# Reshaping a nanobody's interface with VapC

VapC is a bacterial ribonuclease. The site considered here is mostly helical, with nonpolar target residues such as tryptophan, leucine and isoleucine alongside several charged ones.

Target sequence: MTLVDTSVWLDHLRHRNGALVDLLGDDQVACHSFVVGELACGHLRNRREILSLLAALPQADVVEHDEALAFLATHGLPGMGLGWIDVHVLASAVLAGTTLWTLDGSLRRAAQRLRVAY

Starting nanobody: QVQLVESGGGVVQPGRSLRLSCAASGFDLYLSLLGWYRQAPGKQRELVASINDFLGKINYADSVKGRFTISRDNSKNTMYLQMNSLKPEDTAVYYCAKLALPGDPEGEDYWGQGTQVTVSS

In silico complex, binder last:
Amino acid sequence: MTLVDTSVWLDHLRHRNGALVDLLGDDQVACHSFVVGELACGHLRNRREILSLLAALPQADVVEHDEALAFLATHGLPGMGLGWIDVHVLASAVLAGTTLWTLDGSLRRAAQRLRVAY
Amino acid sequence: QVQLVESGGGVVQPGRSLRLSCAASGFDLYLSLLGWYRQAPGKQRELVASINDFLGKINYADSVKGRFTISRDNSKNTMYLQMNSLKPEDTAVYYCAKLALPGDPEGEDYWGQGTQVTVSS
Repeated sequence: MTLVDTSVWLDHLRHRNGALVDLLGDDQVACHSFVVGELACGHLRNRREILSLLAALPQADVVEHDEALAFLATHGLPGMGLGWIDVHVLASAVLAGTTLWTLDGSLRRAAQRLRVAY
Repeated sequence: QVQLVESGGGVVQPGRSLRLSCAASGFDLYLSLLGWYRQAPGKQRELVASINDFLGKINYADSVKGRFTISRDNSKNTMYLQMNSLKPEDTAVYYCAKLALPGDPEGEDYWGQGTQVTVSS
């Protein structure tokens, strides 16, 4: 099971990502509601269709605000260039025991450090 | 404007093969849920196969699994149904469709005009 972040979804939307299609076909992809929200803030061609397709995927558990703050502190993540959504996505992956796939350098480094990088 | 045009139907003997084509235009095939349906006389239209390339999902009706293969060629804007080991019970009008996505309340289904497939000796 792999949690896929915003950067990989954007890549798939611009170009068919064969590795992602393989994971999707094997039911190995989870989606995070904050990632959906981040995509929804952008300029999406075929917006209604894309949001409907993402909503049909298994949804990752969202950690509570205070749990995400504790996670950030416990793992020494301040100063690594992570945004708040990155922290939430990373926390959800670690607590679920899933891998996290990202093309963002900062988030990938944090995922590697926490041994959840895809 | 969404347009779907089927071709490739005909009369064949049991055990033979046919390949149906659906020429499509006016929408993004990559994001779409596409399908083949069939309707025999006096029966309700039933799903035969569906494909969504963005999600990497292909589904088949139990009655055609292992005999039929759905595919697409995005460079030709065409969807295909390869029908092998045809049986008399496969006799029907076959329709290609662009289906409303699950969870999209504003989505609409679009249908082709259909192509007849008759399997008899």

The structures and every outcome labelled Prediction reflect how a computational model sees the interface, and none comes from an experiment. Residues are numbered sequentially along each chain, not by an antibody scheme. Each mutant alters the binder's recognition loops (CDRs) and is compared with the running best, initially the starting nanobody.

## CDR2 and the surface around target H12

What does F to L at position 54 do? The binder's F54 rests against target W9, H12, L13 and L53, and its backbone hydrogen-bonds to H12.

Prediction: The substitution is expected to destabilize the complex. The mutant cannot be placed reliably, so its contacts are unknown. Leucine may cover this patch less fully than a flat ring.

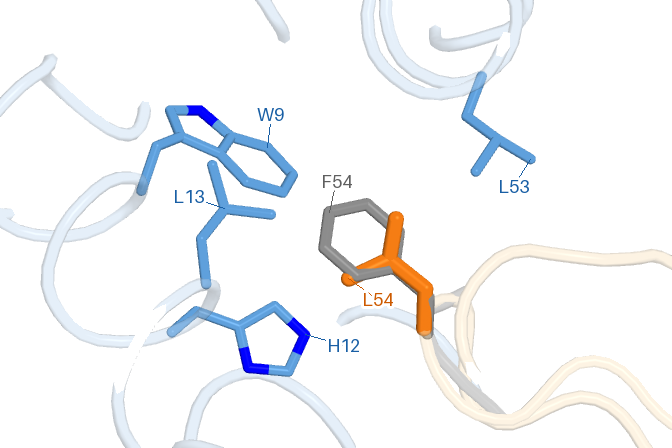
F to L at position 54, with the old side chain gray, the new one orange, and target W9, H12, L13 and L53 blue. Only one of the repeated predictions is pictured each time, with dashes for its possible hydrogen bonds; only those that persist from model to model count as bonds in the text.

What about D to N at position 53? The binder's aspartate forms a salt bridge with target R16.

Prediction: This mutant is predicted to destabilize the complex, and its binding geometry is uncertain. Asparagine is similar in size but neutral, which suggests that the charge matters.

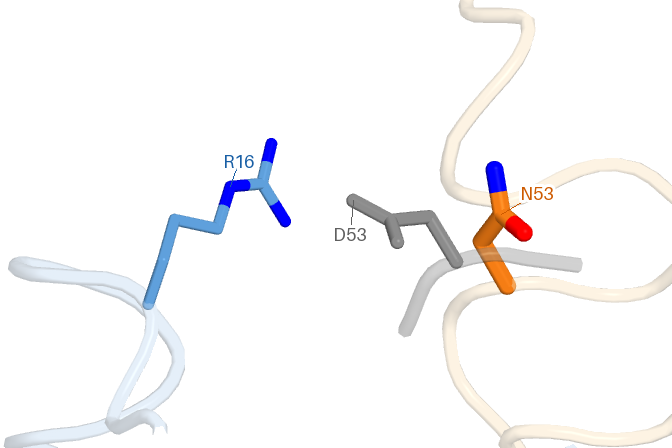
D to N at position 53, beside target R16.

How does F to S at position 54 fare? A small hydroxyl side chain replaces the ring that meets target W9, H12, L13 and L53.

Prediction: A large destabilization is predicted. No dependable structure emerges, but serine probably gives up nonpolar contact while bringing a polar group to a greasy surface.

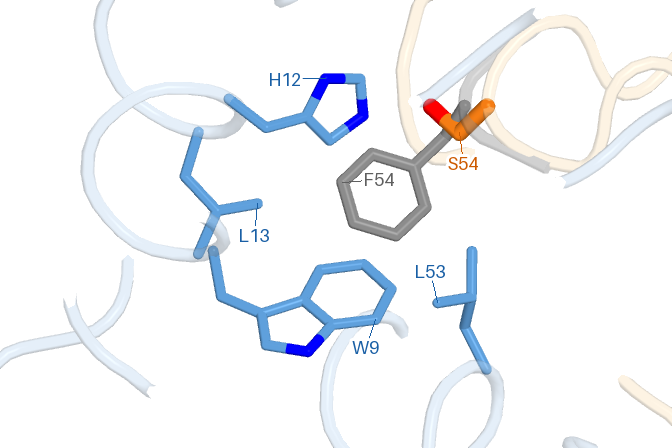
F to S at position 54, with target W9, H12, L13 and L53.

And F to Q at position 54, which offers the same target patch a longer, flexible amide?

Prediction: Glutamine is predicted to destabilize the complex greatly. Its placement is unresolved, though the result suggests that length cannot stand in for nonpolar character.

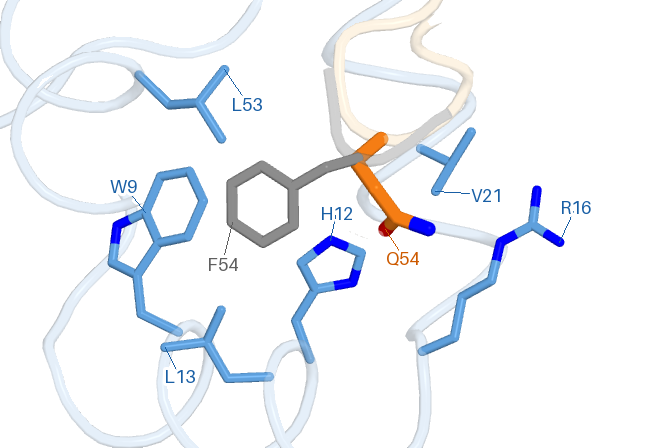
F to Q at position 54, with target W9, H12, L13, R16, V21 and L53.

What happens with F to A at position 54? Only a methyl group remains where the ring touches target W9 and its neighbours.

Prediction: Alanine is expected to destabilize the complex, though less than serine or glutamine. There are no trustworthy contacts to inspect. Losing the ring seems costly, and adding polarity costlier.

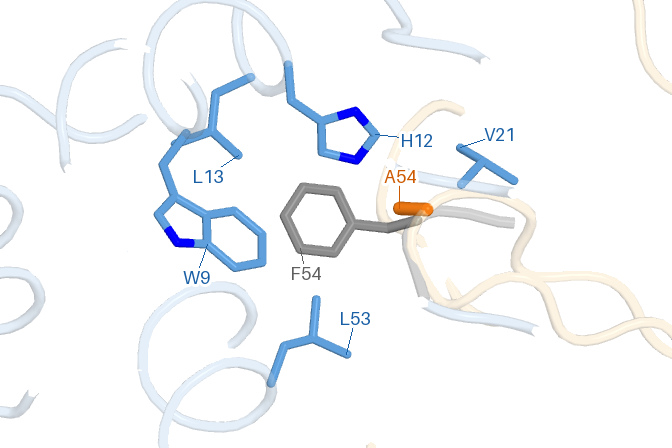
F to A at position 54, with target W9, H12, L13, V21 and L53.

## CDR3 near target R48

What follows from G to L at position 107? The binder's glycine only grazes target R48.

Prediction: The complex's predicted stability is essentially unchanged, and the starting nanobody remains the running best. Leucine finds no consistent partner on the target, which may explain the indifference.

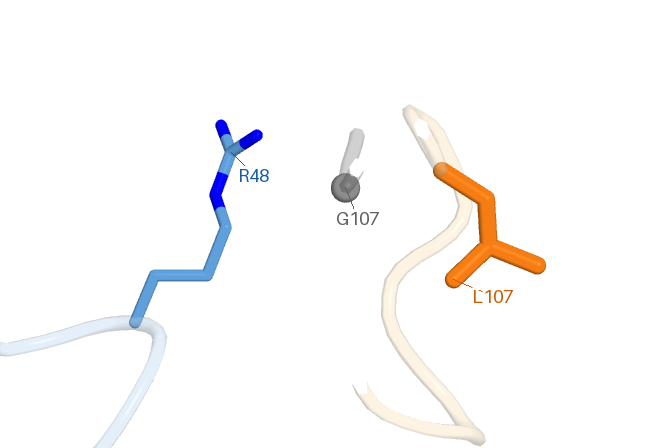
G to L at position 107, near target R48.

## CDR2 across the target's helices

How about G to S at position 56? This binder glycine makes only faint contact with target V21 and G25.

Prediction: Serine is predicted to stabilize the complex, and this mutant becomes the running best. Binder S56 now lies against target L24. Binder F54 gains contact with target L54 but loses its backbone hydrogen bond to H12, while binder L55 reaches target L57. Replacing a flexible glycine may settle the loop into closer packing.

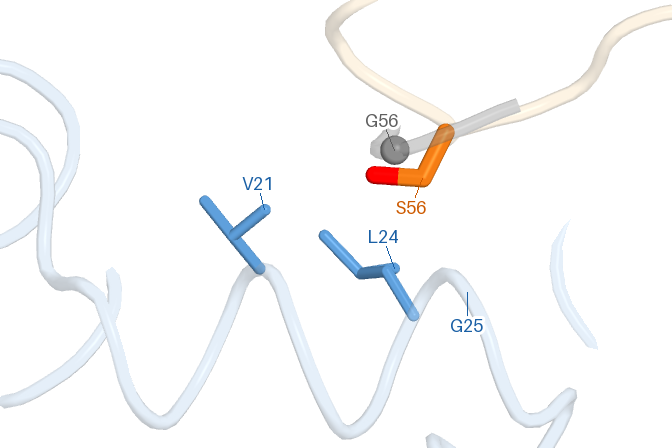
G to S at position 56, with target V21, L24 and G25.

What does F to Y at position 54 change? In the running best, the binder's ring contacts target W9, L13, L53 and L54.

Prediction: The substitution is predicted to destabilize the complex sharply, leaving no reliable binding arrangement. Tyrosine adds only a hydroxyl, which may be crowded or lack a hydrogen-bond partner in these nonpolar surroundings.

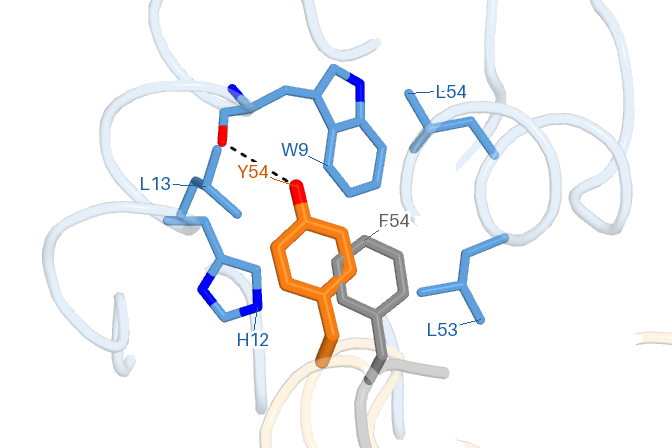
F to Y at position 54, with target W9, H12, L13, L53 and L54.

What comes of S to M at position 56, where the binder's serine touches target L24?

Prediction: Methionine is expected to stabilize the complex and joins the running best. It contacts target V21 and G25 as well as L24. Its long, flexible, nonpolar side chain probably covers surface that serine cannot reach.

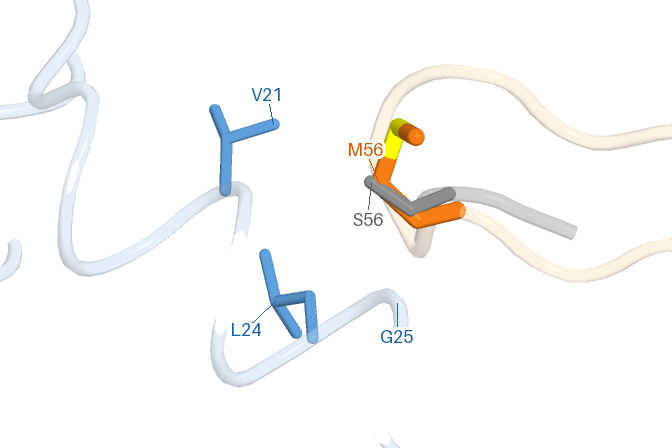
S to M at position 56, with target V21, L24 and G25.

How does L to F at position 55 play out? The binder's leucine sits against target L53 and L57.

Prediction: Strong destabilization is predicted, so leucine stays. The ring keeps both contacts and adds target A56. However, binder F54 loses target L13 and L54, and binder M56 loses target L24. The bulkier residue appears to gain its contact by displacing its neighbours.

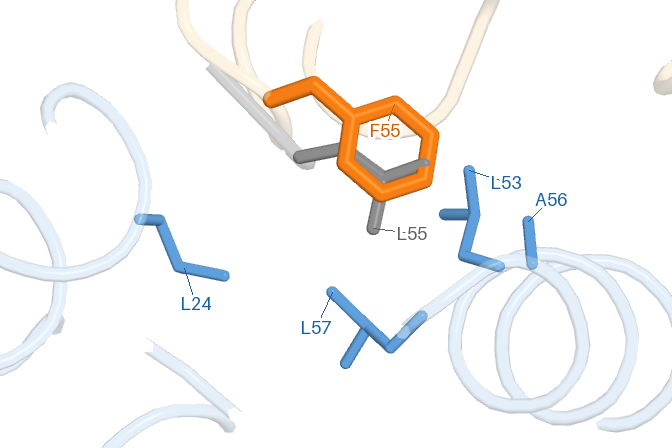
L to F at position 55, with target L24, L53, A56 and L57.

## The loops along the target's R48 to A56 helix

What do L to Y at position 31 and P to Q at position 102 do together? Binder L31 contacts target N46, E49 and L53, while binder P102 brushes target S52.

Prediction: The pair is predicted to leave stability about the same and is not kept. Tyrosine adds contacts with target L13 and I50, and glutamine still only skims S52. Touching more residues evidently need not improve a design.

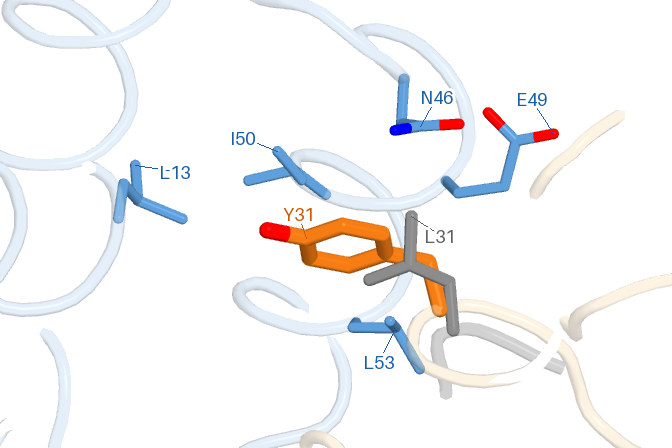
L to Y at position 31, with target L13, N46, E49, I50 and L53.

What about L to I at position 31 alone? This moves a branch in the side chain facing target N46, E49 and L53.

Prediction: No appreciable change in stability is expected, and the running best keeps leucine. Isoleucine meets the same residues, and binder E106 picks up packing against target R48. Position 31 seems tolerant of either shape.

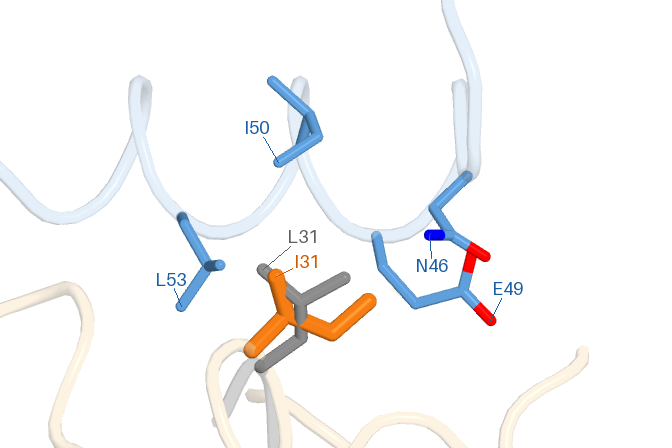
L to I at position 31, with target N46, E49, I50 and L53.

What results from L to V at position 31 with G to Y at position 103? The binder's leucine touches target N46, E49 and L53, and its glycine scarcely reaches target S52.

Prediction: Together they are predicted to stabilize the complex, and both enter the running best. Valine retains leucine's partners. Binder Y103 makes a backbone hydrogen bond to target S52 and lies across A55 and A56. Elsewhere, binder D28 packs against and hydrogen-bonds to target N46, and binder F54 gains target I50. A ring covering small alanines is a plausible explanation, but neither substitution is tested alone.

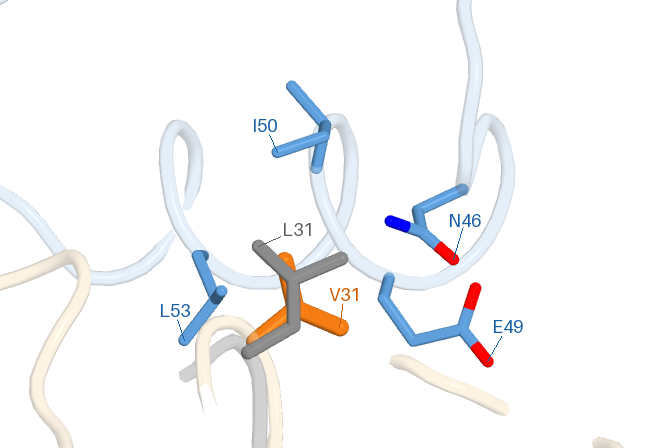
L to V at position 31, with target N46, E49, I50 and L53.

How do V to I at position 31 and D to S at position 104 fare? Binder V31 meets target N46, E49 and L53, while binder D104 lies against target R48 and forms a salt bridge with it.

Prediction: This mutant is predicted to destabilize the complex substantially. Isoleucine preserves valine's contacts, but serine makes only glancing contact with target R48 and S52, and binder D28 no longer packs against target N46. The missing salt bridge is a likely contributor, though the two effects cannot be separated.

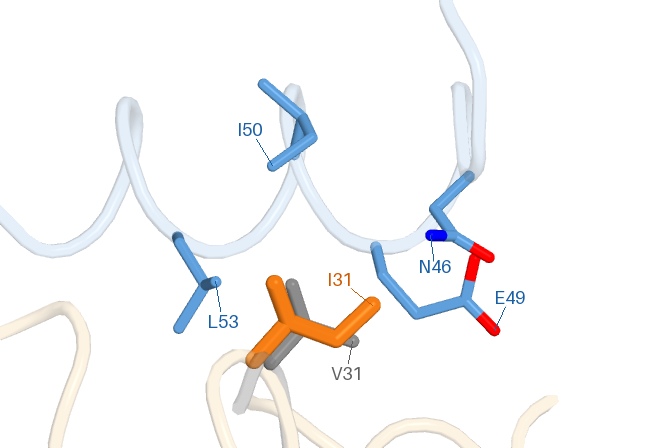
V to I at position 31, with target N46, E49, I50 and L53.

What does D to N at position 104 do by itself? It swaps the binder carboxylate paired with target R48 for an amide.

Prediction: Asparagine is expected to destabilize the complex, so aspartate stays. Packing against R48 survives but the salt bridge does not, which points to a role for the negative charge.

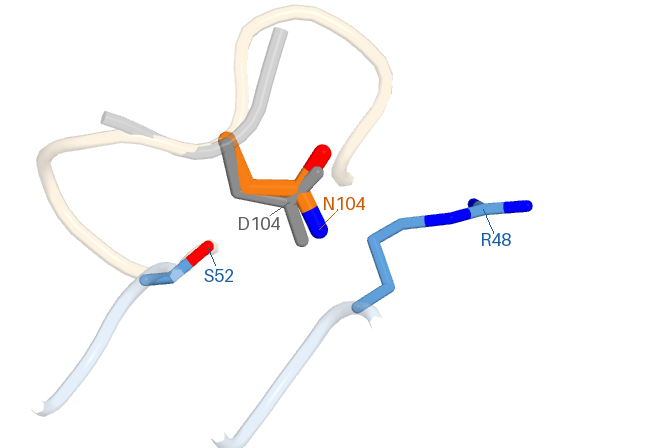
D to N at position 104, with target R48 and S52.

What about N to I at position 52 with L to R at position 101? Binder N52 lightly touches target L53, and binder L101 rests on target E49, S52 and L53.

Prediction: The pair is predicted to destabilize the complex severely and is dropped. No reliable placement is found. Arginine might disrupt leucine's packing, or isoleucine might disturb CDR2, but the cause remains open.

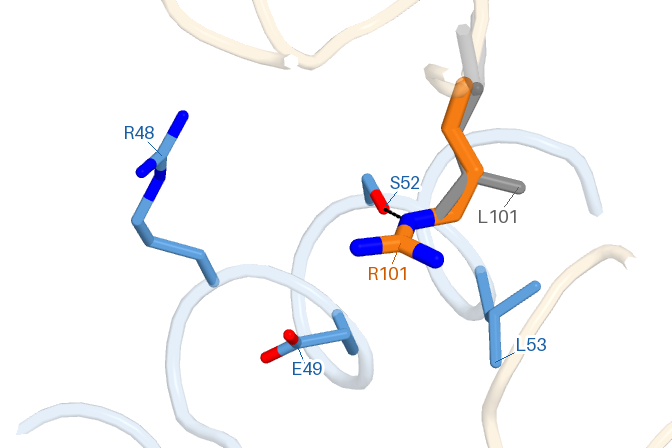
L to R at position 101, with target R48, E49, S52 and L53.

## The whole interface

The overall best carries L to V at position 31, G to M at position 56 (by way of serine) and G to Y at position 103. Its complex is predicted to be far more stable than the starting one, with a confidently modelled interface.

Final nanobody: QVQLVESGGGVVQPGRSLRLSCAASGFDLYVSLLGWYRQAPGKQRELVASINDFLMKINYADSVKGRFTISRDNSKNTMYLQMNSLKPEDTAVYYCAKLALPYDPEGEDYWGQGTQVTVSS

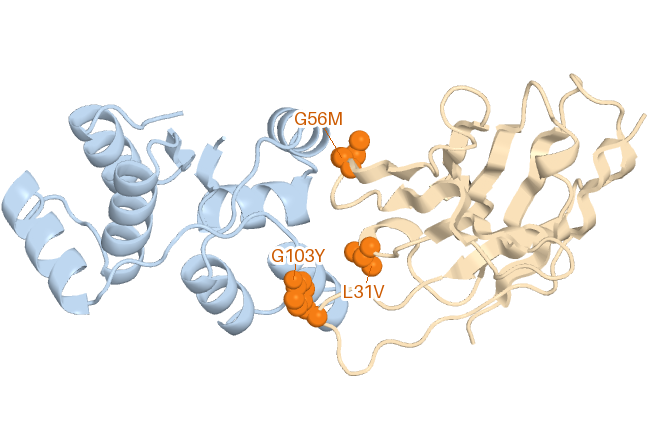
The final complex, with the target pale blue, the binder pale orange and side chains that differ from the start as orange spheres.

The predictions favor a nonpolar centre in the binder's CDR2. Position 54 prefers phenylalanine against target W9, L13, I50, L53 and L54. Beside it, leucine suits position 55, and methionine at 56 extends the packing to target V21 and L24.

Around that centre, they favor aspartate at binder position 104, paired with target R48, and tyrosine at 103 together with valine at 31, a position that otherwise seems tolerant. Binder D53 is preferred over asparagine, although its initial salt bridge is not among the final contacts. Binder N52 and L101 are best retained, on the evidence of their joint replacement.

The changes to avoid, by these predictions, are smaller or more polar side chains at binder position 54, a bulky ring at 55, and loss of the negative charge at 53 or 104.